Scientist: A lone histidine sits on a loop at the edge of a mostly helical site. The target is a tetratricopeptide repeat protein from Cystobacterineae, possibly just one domain: MGTVRLRTREAWRSLESLEQHSLTPPQRAQVDALRVRVREAAEALGATVQRALYDAWRGNHRGVAKCLEAGLTAEQLESLRREFLARRPQAMGTARIHFQTGGALERDGQLSQALDQYERGLKLAPLEVDMLQRYRRLRRVLGGRATAPTGHERARSP

The starting design is a 64-residue minibinder with two helices: SSYSEAEKARIIRTYRARVKPVIDATRNFISQLPPDSPLALALKRFERIYLAAVKENIANVRAQ

Backbone model:
Amino acid sequence: MGTVRLRTREAWRSLESLEQHSLTPPQRAQVDALRVRVREAAEALGATVQRALYDAWRGNHRGVAKCLEAGLTAEQLESLRREFLARRPQAMGTARIHFQTGGALERDGQLSQALDQYERGLKLAPLEVDMLQRYRRLRRVLGGRATAPTGHERARSP
Amino acid sequence: SSYSEAEKARIIRTYRARVKPVIDATRNFISQLPPDSPLALALKRFERIYLAAVKENIANVRAQ
Repeated sequence: MGTVRLRTREAWRSLESLEQHSLTPPQRAQVDALRVRVREAAEALGATVQRALYDAWRGNHRGVAKCLEAGLTAEQLESLRREFLARRPQAMGTARIHFQTGGALERDGQLSQALDQYERGLKLAPLEVDMLQRYRRLRRVLGGRATAPTGHERARSP
Repeated sequence: SSYSEAEKARIIRTYRARVKPVIDATRNFISQLPPDSPLALALKRFERIYLAAVKENIANVRAQ
């Protein structure tokens, strides 16, 4: 699982363009200091993202939602999703059934049952953004008092 | 229940603490230069791009 870089690419490239100017030694030192500080800020945010990815490997879809809120891009998330599913090839088949079933229940107006199906799918495949977004939307619609998740096992030991 | 507001605040607070030195150093650097020099303009462009990225990252943390 590699380090994920959030939306810093454009800023980093802009910072690198400063080298196109004739910099005095003090000015070069200031550019170098800026590079260090930009890297440190990105690493701090990336550490939060790495924590949420660790939670995803444990089936904690709430940790994945934290990554999205911390600014994880769809492209970064897709790379991590592919890596996750490569190590758990059977997870997507079962998760897809839950996603399809939840969609049908939602269309039929069975919102609580749809929410349960989406949560079951997210336990297996917590990086499925479409399902996560539907789950979060339904949770808000049901007033945050949606039925407690059905008795999913908690991880008890590594 | 929804995501903890305390968790969001902690993430944002940590990130802002690391962003502040970047902004302070950039503005100090700009203040040492002729106002319309090519280097000053390049630093102002960097600041604009960086602040936009920071704002977007924080908004993503806050969104539900």

Colleague: That loop residue is the target's His21. All structures and binding effects here are computed, not measured.

Scientist: Take Ser1Gln/Val22Trp/Ala25Tyr/Asn28Gln. The binder's Val22 rests on the target's Arg37 and Val38, Ala25 and Asn28 graze the surface, and Ser1 is free. Would predicted binding suffer?

Colleague: Yes, badly, and no reliable pose emerges. Two large rings may crowd this face, though no edit is isolated.

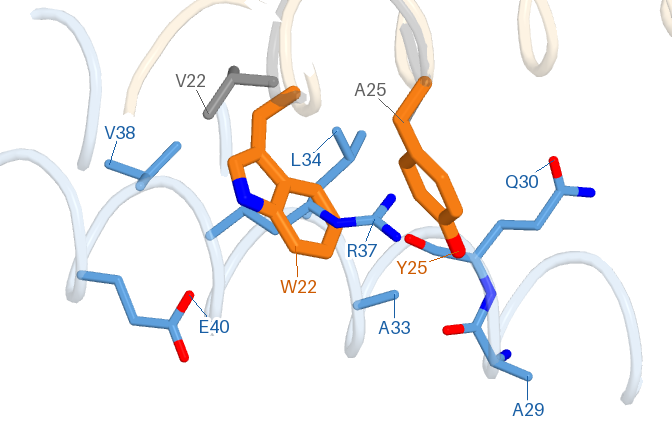
Val22Trp and Ala25Tyr near the target's Leu34, Arg37 and Val38, with old side chains gray, new ones orange and target residues blue. In every panel, a dashed line is a polar contact in that particular model; the text counts only contacts that most of the models share.

Scientist: In Phe29Asn/Arg45Ser/Ile49Arg/Ala63Tyr, Phe29 covers the target's Gln27, Gln30 and Val31, Ile49 meets Glu10 and Ala11, Arg45 brushes Ser14, and Ala63 is free. Is this predicted to bind worse than the running best?

Colleague: Yes, far worse. The binder shifts, Asn29 keeps only Gln30, and Arg49 only Ala11. Losing two hydrophobic side chains probably weakens the packing.

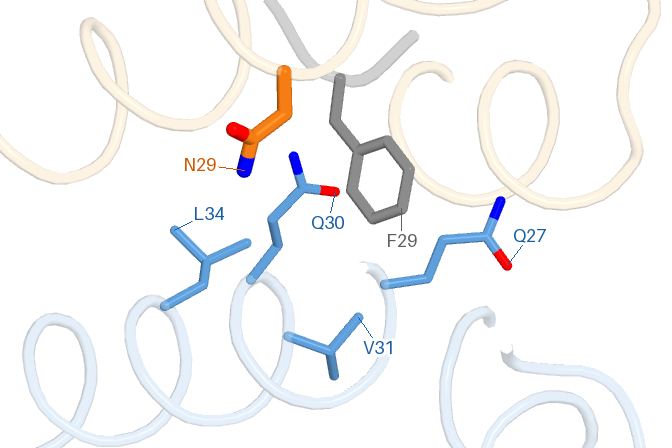
Phe29Asn beside the target's Gln27, Gln30 and Val31.

Scientist: Is Tyr15His/Ala53Asn/Arg62Met/Gln64His expected to enhance or reduce affinity? Tyr15 lies on the target's Ala41 and Leu45; the others touch little or nothing.

Colleague: Reduce it. In a shifted pose, Asn53 hydrogen-bonds to the target's Arg7 backbone and His64 reaches Gly2 and Val4. But His15 has no steady partner and the binder's Asn57 leaves Leu45, which may outweigh those gains.

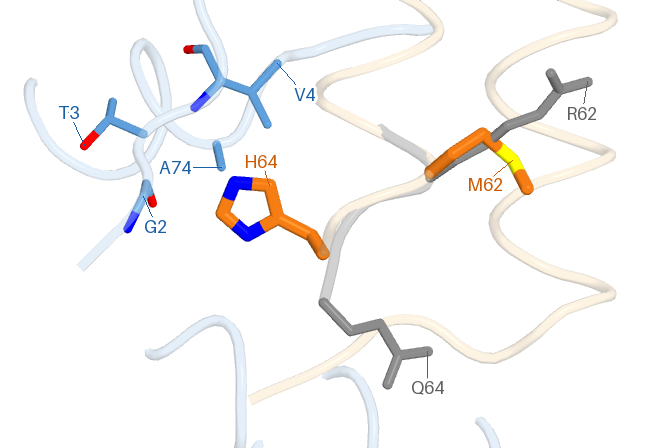
Gln64His and Arg62Met near the target's Gly2 and Val4.

Scientist: Would Ala42Leu/Leu43Asp/Ile49Val/Glu56Gly outcompete the running best? Ala42 skims the target's Leu18 and His21, Leu43 contacts Leu18, Ile49 meets Glu10 and Ala11, and Glu56 forms a salt bridge with Arg7.

Colleague: No, it is predicted to lose heavily, without a dependable pose. Putting a charge against leucine and removing a salt bridge could both contribute.

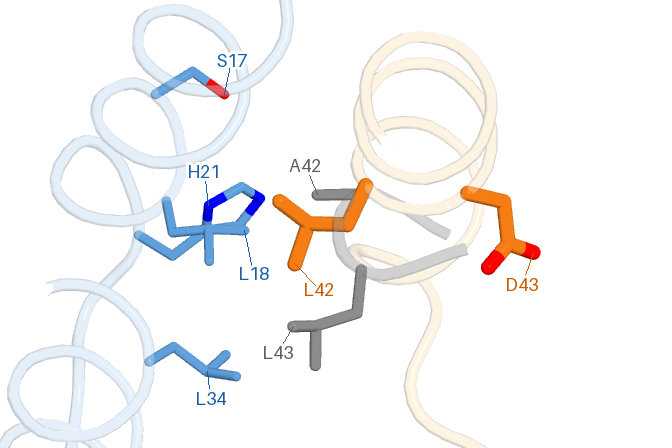
Ala42Leu and Leu43Asp near the target's Leu18 and His21.

Scientist: The binder's Arg18 leans on the target's Ala41. Which way does computed affinity move with Arg18Glu?

Colleague: It stays about level. Glu18 contacts Ala41 and Ala44 but nears the like-charged Glu40. Extra packing may offset repulsion, or charge may matter little here.

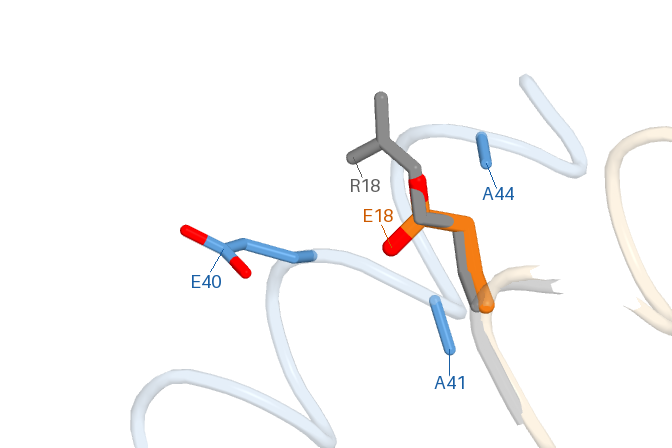
Arg18Glu beside the target's Glu40, Ala41 and Ala44.

Scientist: Phe46 spans the target's Ala11, Ser14, Leu15 and Val38, Ala53 grazes Arg7, Glu56 pairs with it, and Asn57 touches Leu45. True or false: Phe46Leu/Ala53Ile/Glu56Asp/Asn57Asp would outperform the running best.

Colleague: False, it is predicted to underperform. The salt bridge survives, but Leu46 reaches only Ala11 and Leu34, Asp57 moves to Thr73, and the shifted binder leaves Ala41. Perhaps leucine underfills the ring's space, though the other edits may share the blame.

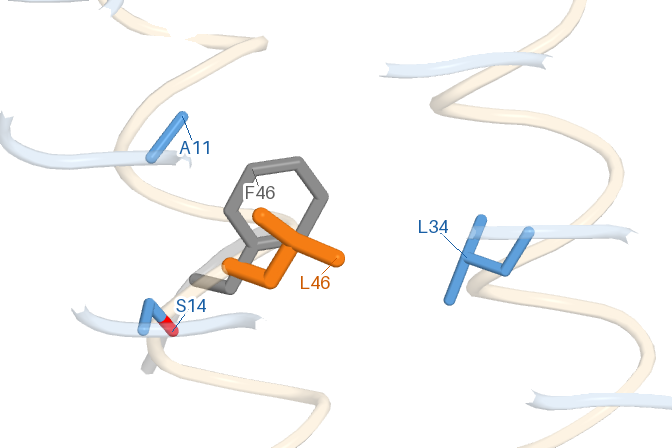
Phe46Leu with the target's Ala11, Ser14 and Leu34.

Scientist: Would modelled binding suffer with Tyr15Gln/Leu39Ala/Ala53Leu/Ile58Val? Tyr15 covers the target's Ala41 and Leu45, Leu39 sits against His21 and Leu23, and the other two hardly touch.

Colleague: Yes, severely, leaving no trustworthy pose. A likely cause is lost hydrophobic contact at both ends of the site.

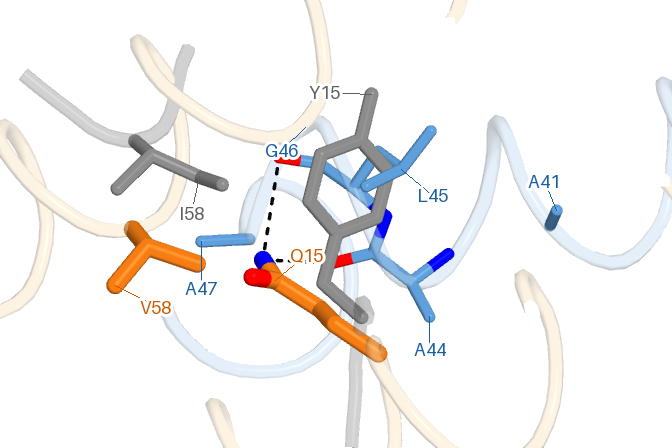
Tyr15Gln and Ile58Val, with the target's Ala41, Ala44 and Leu45.

Scientist: Ser2Gln/Leu39His/Ala42Trp/Val61Lys also replaces Leu39, by the target's His21 and Leu23, and Ala42, which skims Leu18 and His21. Ser2 and Val61 contribute little. Is predicted binding worse?

Colleague: Yes, much worse, with no convincing pose. A polar ring and a bulky tryptophan may fit poorly beside that loop.

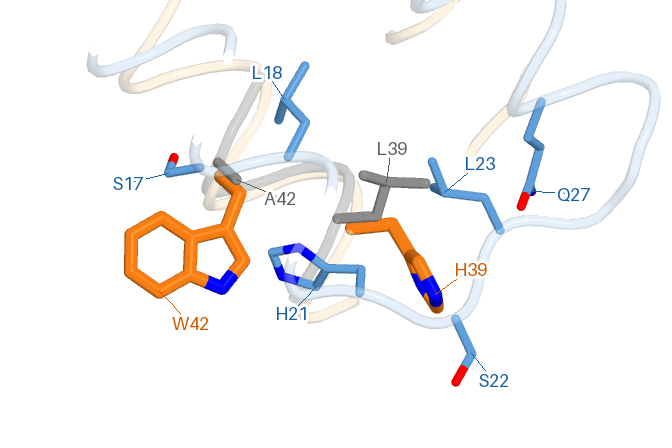
Leu39His and Ala42Trp near the target's Leu18, His21 and Leu23.

Scientist: Is Phe29Lys alone expected to enhance or reduce affinity? It removes the ring from the target's Gln27, Gln30 and Val31.

Colleague: Reduce it sharply, and the pose becomes uncertain. A flexible, charged chain presumably cannot replace that broad, flat surface.

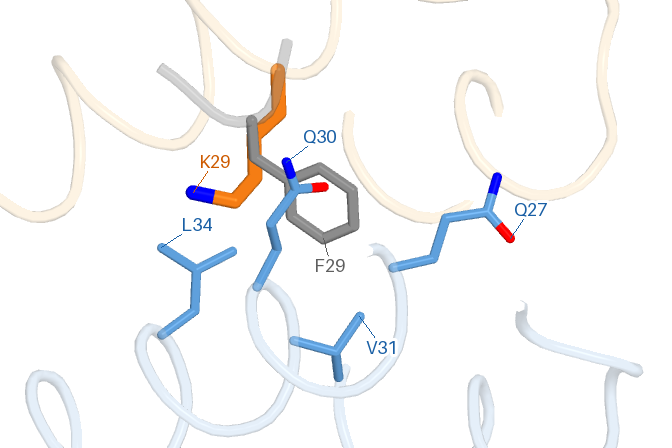
Phe29Lys by the target's Gln27, Gln30 and Val31.

Scientist: Would Phe29Leu, at that same patch, outcompete the running best?

Colleague: No, it is predicted to lose, though less heavily than lysine. The binder shifts and Leu29 holds only Gln30. Hydrophobicity alone seems insufficient without the ring's size and shape.

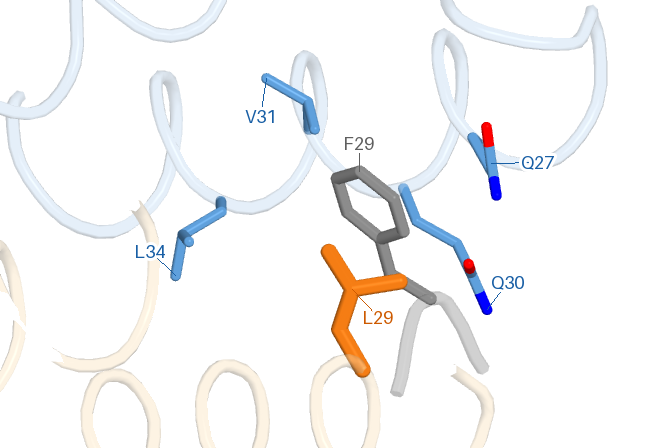
Phe29Leu by the target's Gln27, Gln30 and Val31.

Scientist: Where does predicted affinity go with Ala42Gly, which removes a methyl skimming the target's Leu18 and His21?

Colleague: Essentially nowhere. The pose shifts and Gly42 still brushes Leu18, suggesting the methyl adds little.

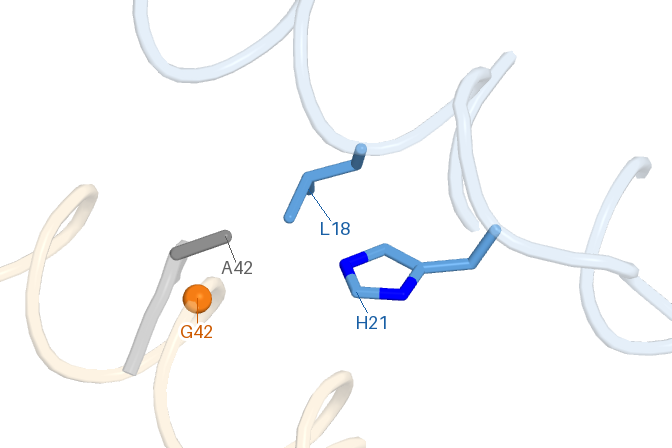
Ala42Gly near the target's Leu18 and His21.

Scientist: Thr26 grazes the target's Leu34, Gln32 hydrogen-bonds to Gln30, Arg45 brushes Ser14, and Tyr50 lies on Ala11 and Val38. True or false: Thr26Phe/Gln32Asn/Arg45His/Tyr50Met would beat the running best.

Colleague: False, it is predicted to fall far behind, with no credible pose. Crowding at 26, shorter reach at 32 and the missing ring at 50 are all possible causes.

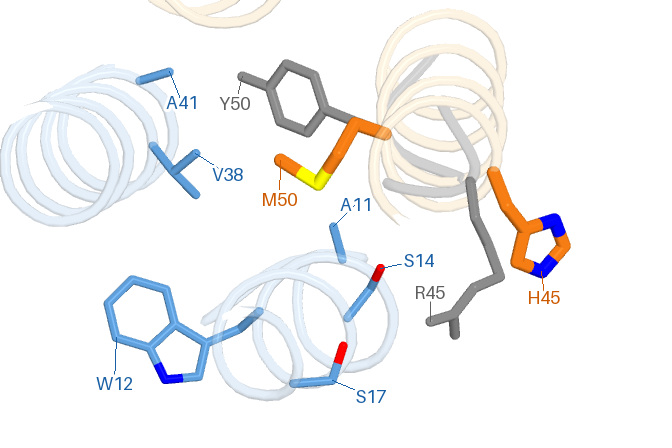
Tyr50Met and Arg45His near the target's Ala11, Ser14 and Val38.

Scientist: Would predicted binding suffer with Arg13Lys/Arg18Lys/Ala25Ser/Asn60Asp? Arg18 leans on the target's Ala41, Ala25 grazes Leu34 and Arg37, and the others are free.

Colleague: No, it would improve, so this becomes the running best. Lys18 keeps Ala41 and Lys13 stays free, while Ser25 hydrogen-bonds to Arg37 and Asp60 forms a salt bridge with Arg7. Pairing with those target arginines plausibly helps, but no single edit can take credit.

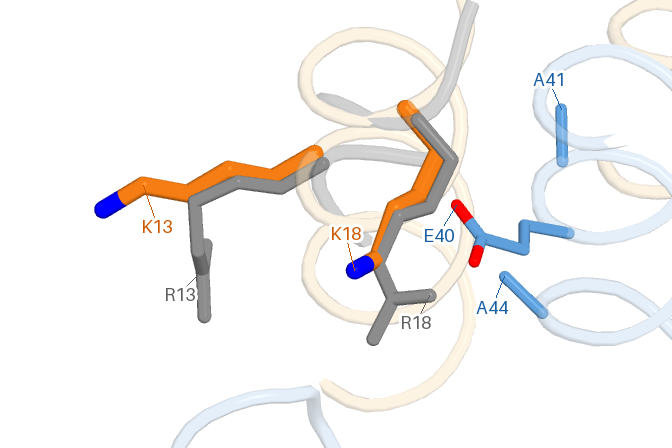
Arg18Lys and Arg13Lys, with the target's Glu40, Ala41 and Ala44.

Scientist: The binder's Pro21 only just reaches the target's Arg37. Is Pro21Leu predicted to bind worse than the new running best?

Colleague: No, better, and it is carried forward. Leu21 also only brushes Arg37, so contacts don't explain the gain. Replacing proline restores a backbone hydrogen-bond donor and may steady the first helix.

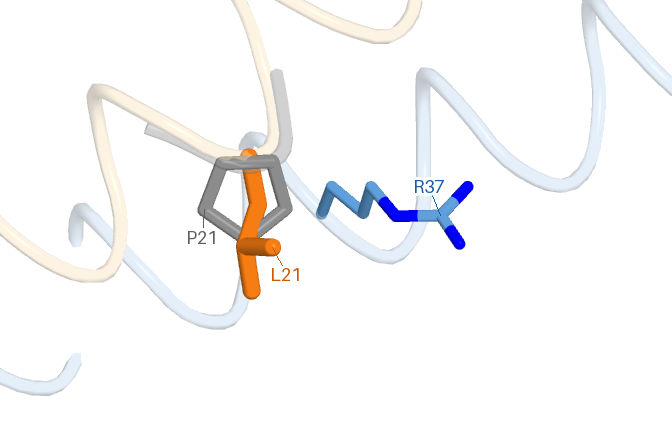
Pro21Leu beside the target's Arg37.

Scientist: Is Tyr15Leu expected to enhance or reduce affinity? The tyrosine still covers the target's Ala41 and Leu45.

Colleague: Reduce it greatly. Leu15 merely grazes Ala41, and in the shifted pose the binder's Ala53 and Glu56 lose their packing against Arg7. The tyrosine's reach seems to help seat this whole end.

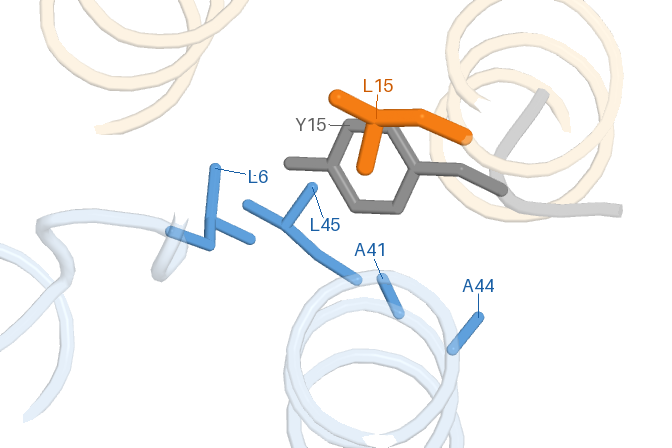
Tyr15Leu near the target's Ala41, Ala44 and Leu45.

Scientist: Would Tyr15Glu/Leu21Arg/Ser25Asp/Glu56Asp outcompete the running best? Tyr15 rests on the target's Ala41 and Leu45, Leu21 brushes Arg37, Ser25 hydrogen-bonds to it, and Glu56 pairs with Arg7.

Colleague: No, it is predicted to lose by far, despite salt bridges from Asp25 to Arg37 and Asp56 to Arg7. The binder shifts, Glu15 only skims Arg51, and Arg21 puts positive charge beside Arg37. Charge pairs apparently cannot make up for the lost packing and added repulsion.

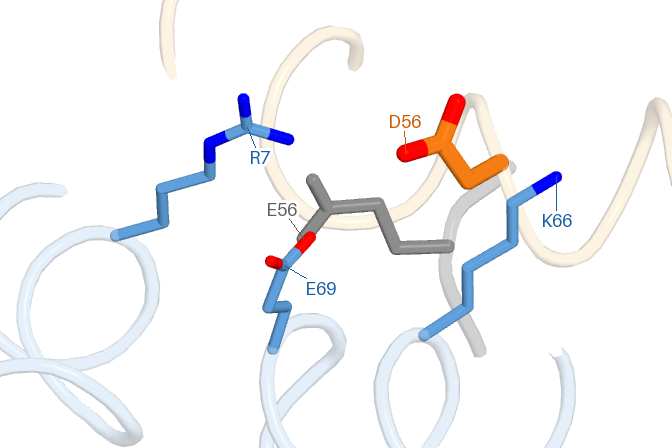
Glu56Asp with the target's Arg7, Lys66 and Glu69.

Scientist: Ala53 now sits against the target's Arg7. Which way does computed affinity move with Ala53Ser?

Colleague: It holds roughly steady, so alanine stays. Ser53 makes the same contact, suggesting either small residue fits.

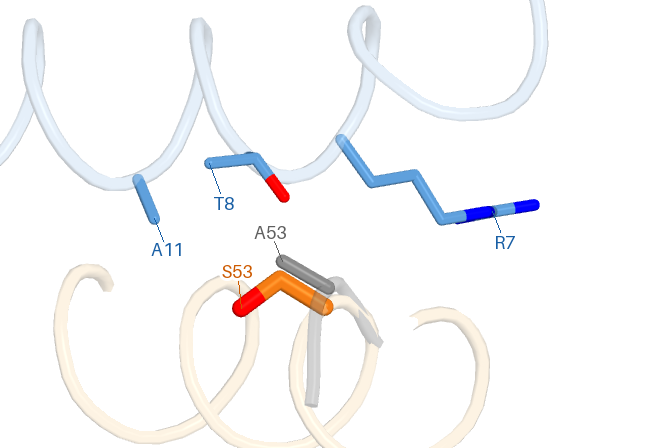
Ala53Ser near the target's Arg7, Thr8 and Ala11.

Scientist: Which design is best overall?

Colleague: The one carrying Arg13Lys/Arg18Lys/Pro21Leu/Ala25Ser/Asn60Asp, confidently posed and predicted to bind far better than the start: SSYSEAEKARIIKTYRAKVKLVIDSTRNFISQLPPDSPLALALKRFERIYLAAVKENIADVRAQ

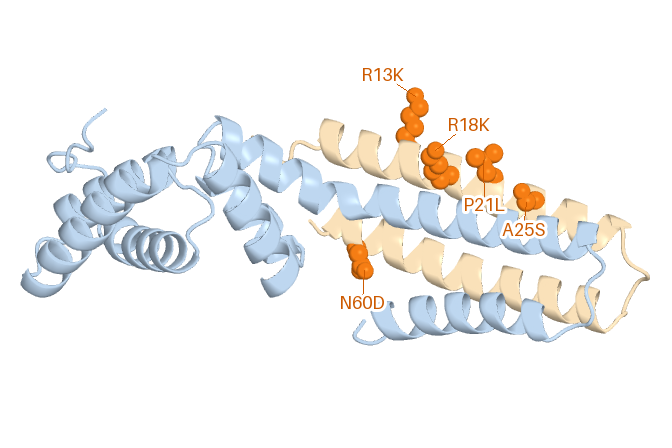
The final complex, with the target pale blue, the binder pale orange and changed side chains as orange spheres.

Scientist: What does this target want from a binder?

Colleague: The predictions most clearly favor two aromatic anchors: Tyr15 on the target's Ala41 and Leu45, and Phe29 on Gln27, Gln30 and Val31. Leucine replaces neither. On evidence from combined edits only, they also favor rings at binder positions 46 and 50, and aliphatic side chains at 22, 39, 43 and 49.

Around that core, the favored polar partners are Ser25 for the target's Arg37, Gln32 for Gln30 and Glu56 for Arg7. Asp60's salt bridge is absent from the final model, so its role is uncertain. Leucine is preferred to proline at 21, position 18 tolerates either charge, and small residues suffice at 42 and 53. The predictions argue against shrinking the anchors, putting charges on hydrophobic contacts and, more tentatively, adding bulky rings at 22, 25, 26 or 42.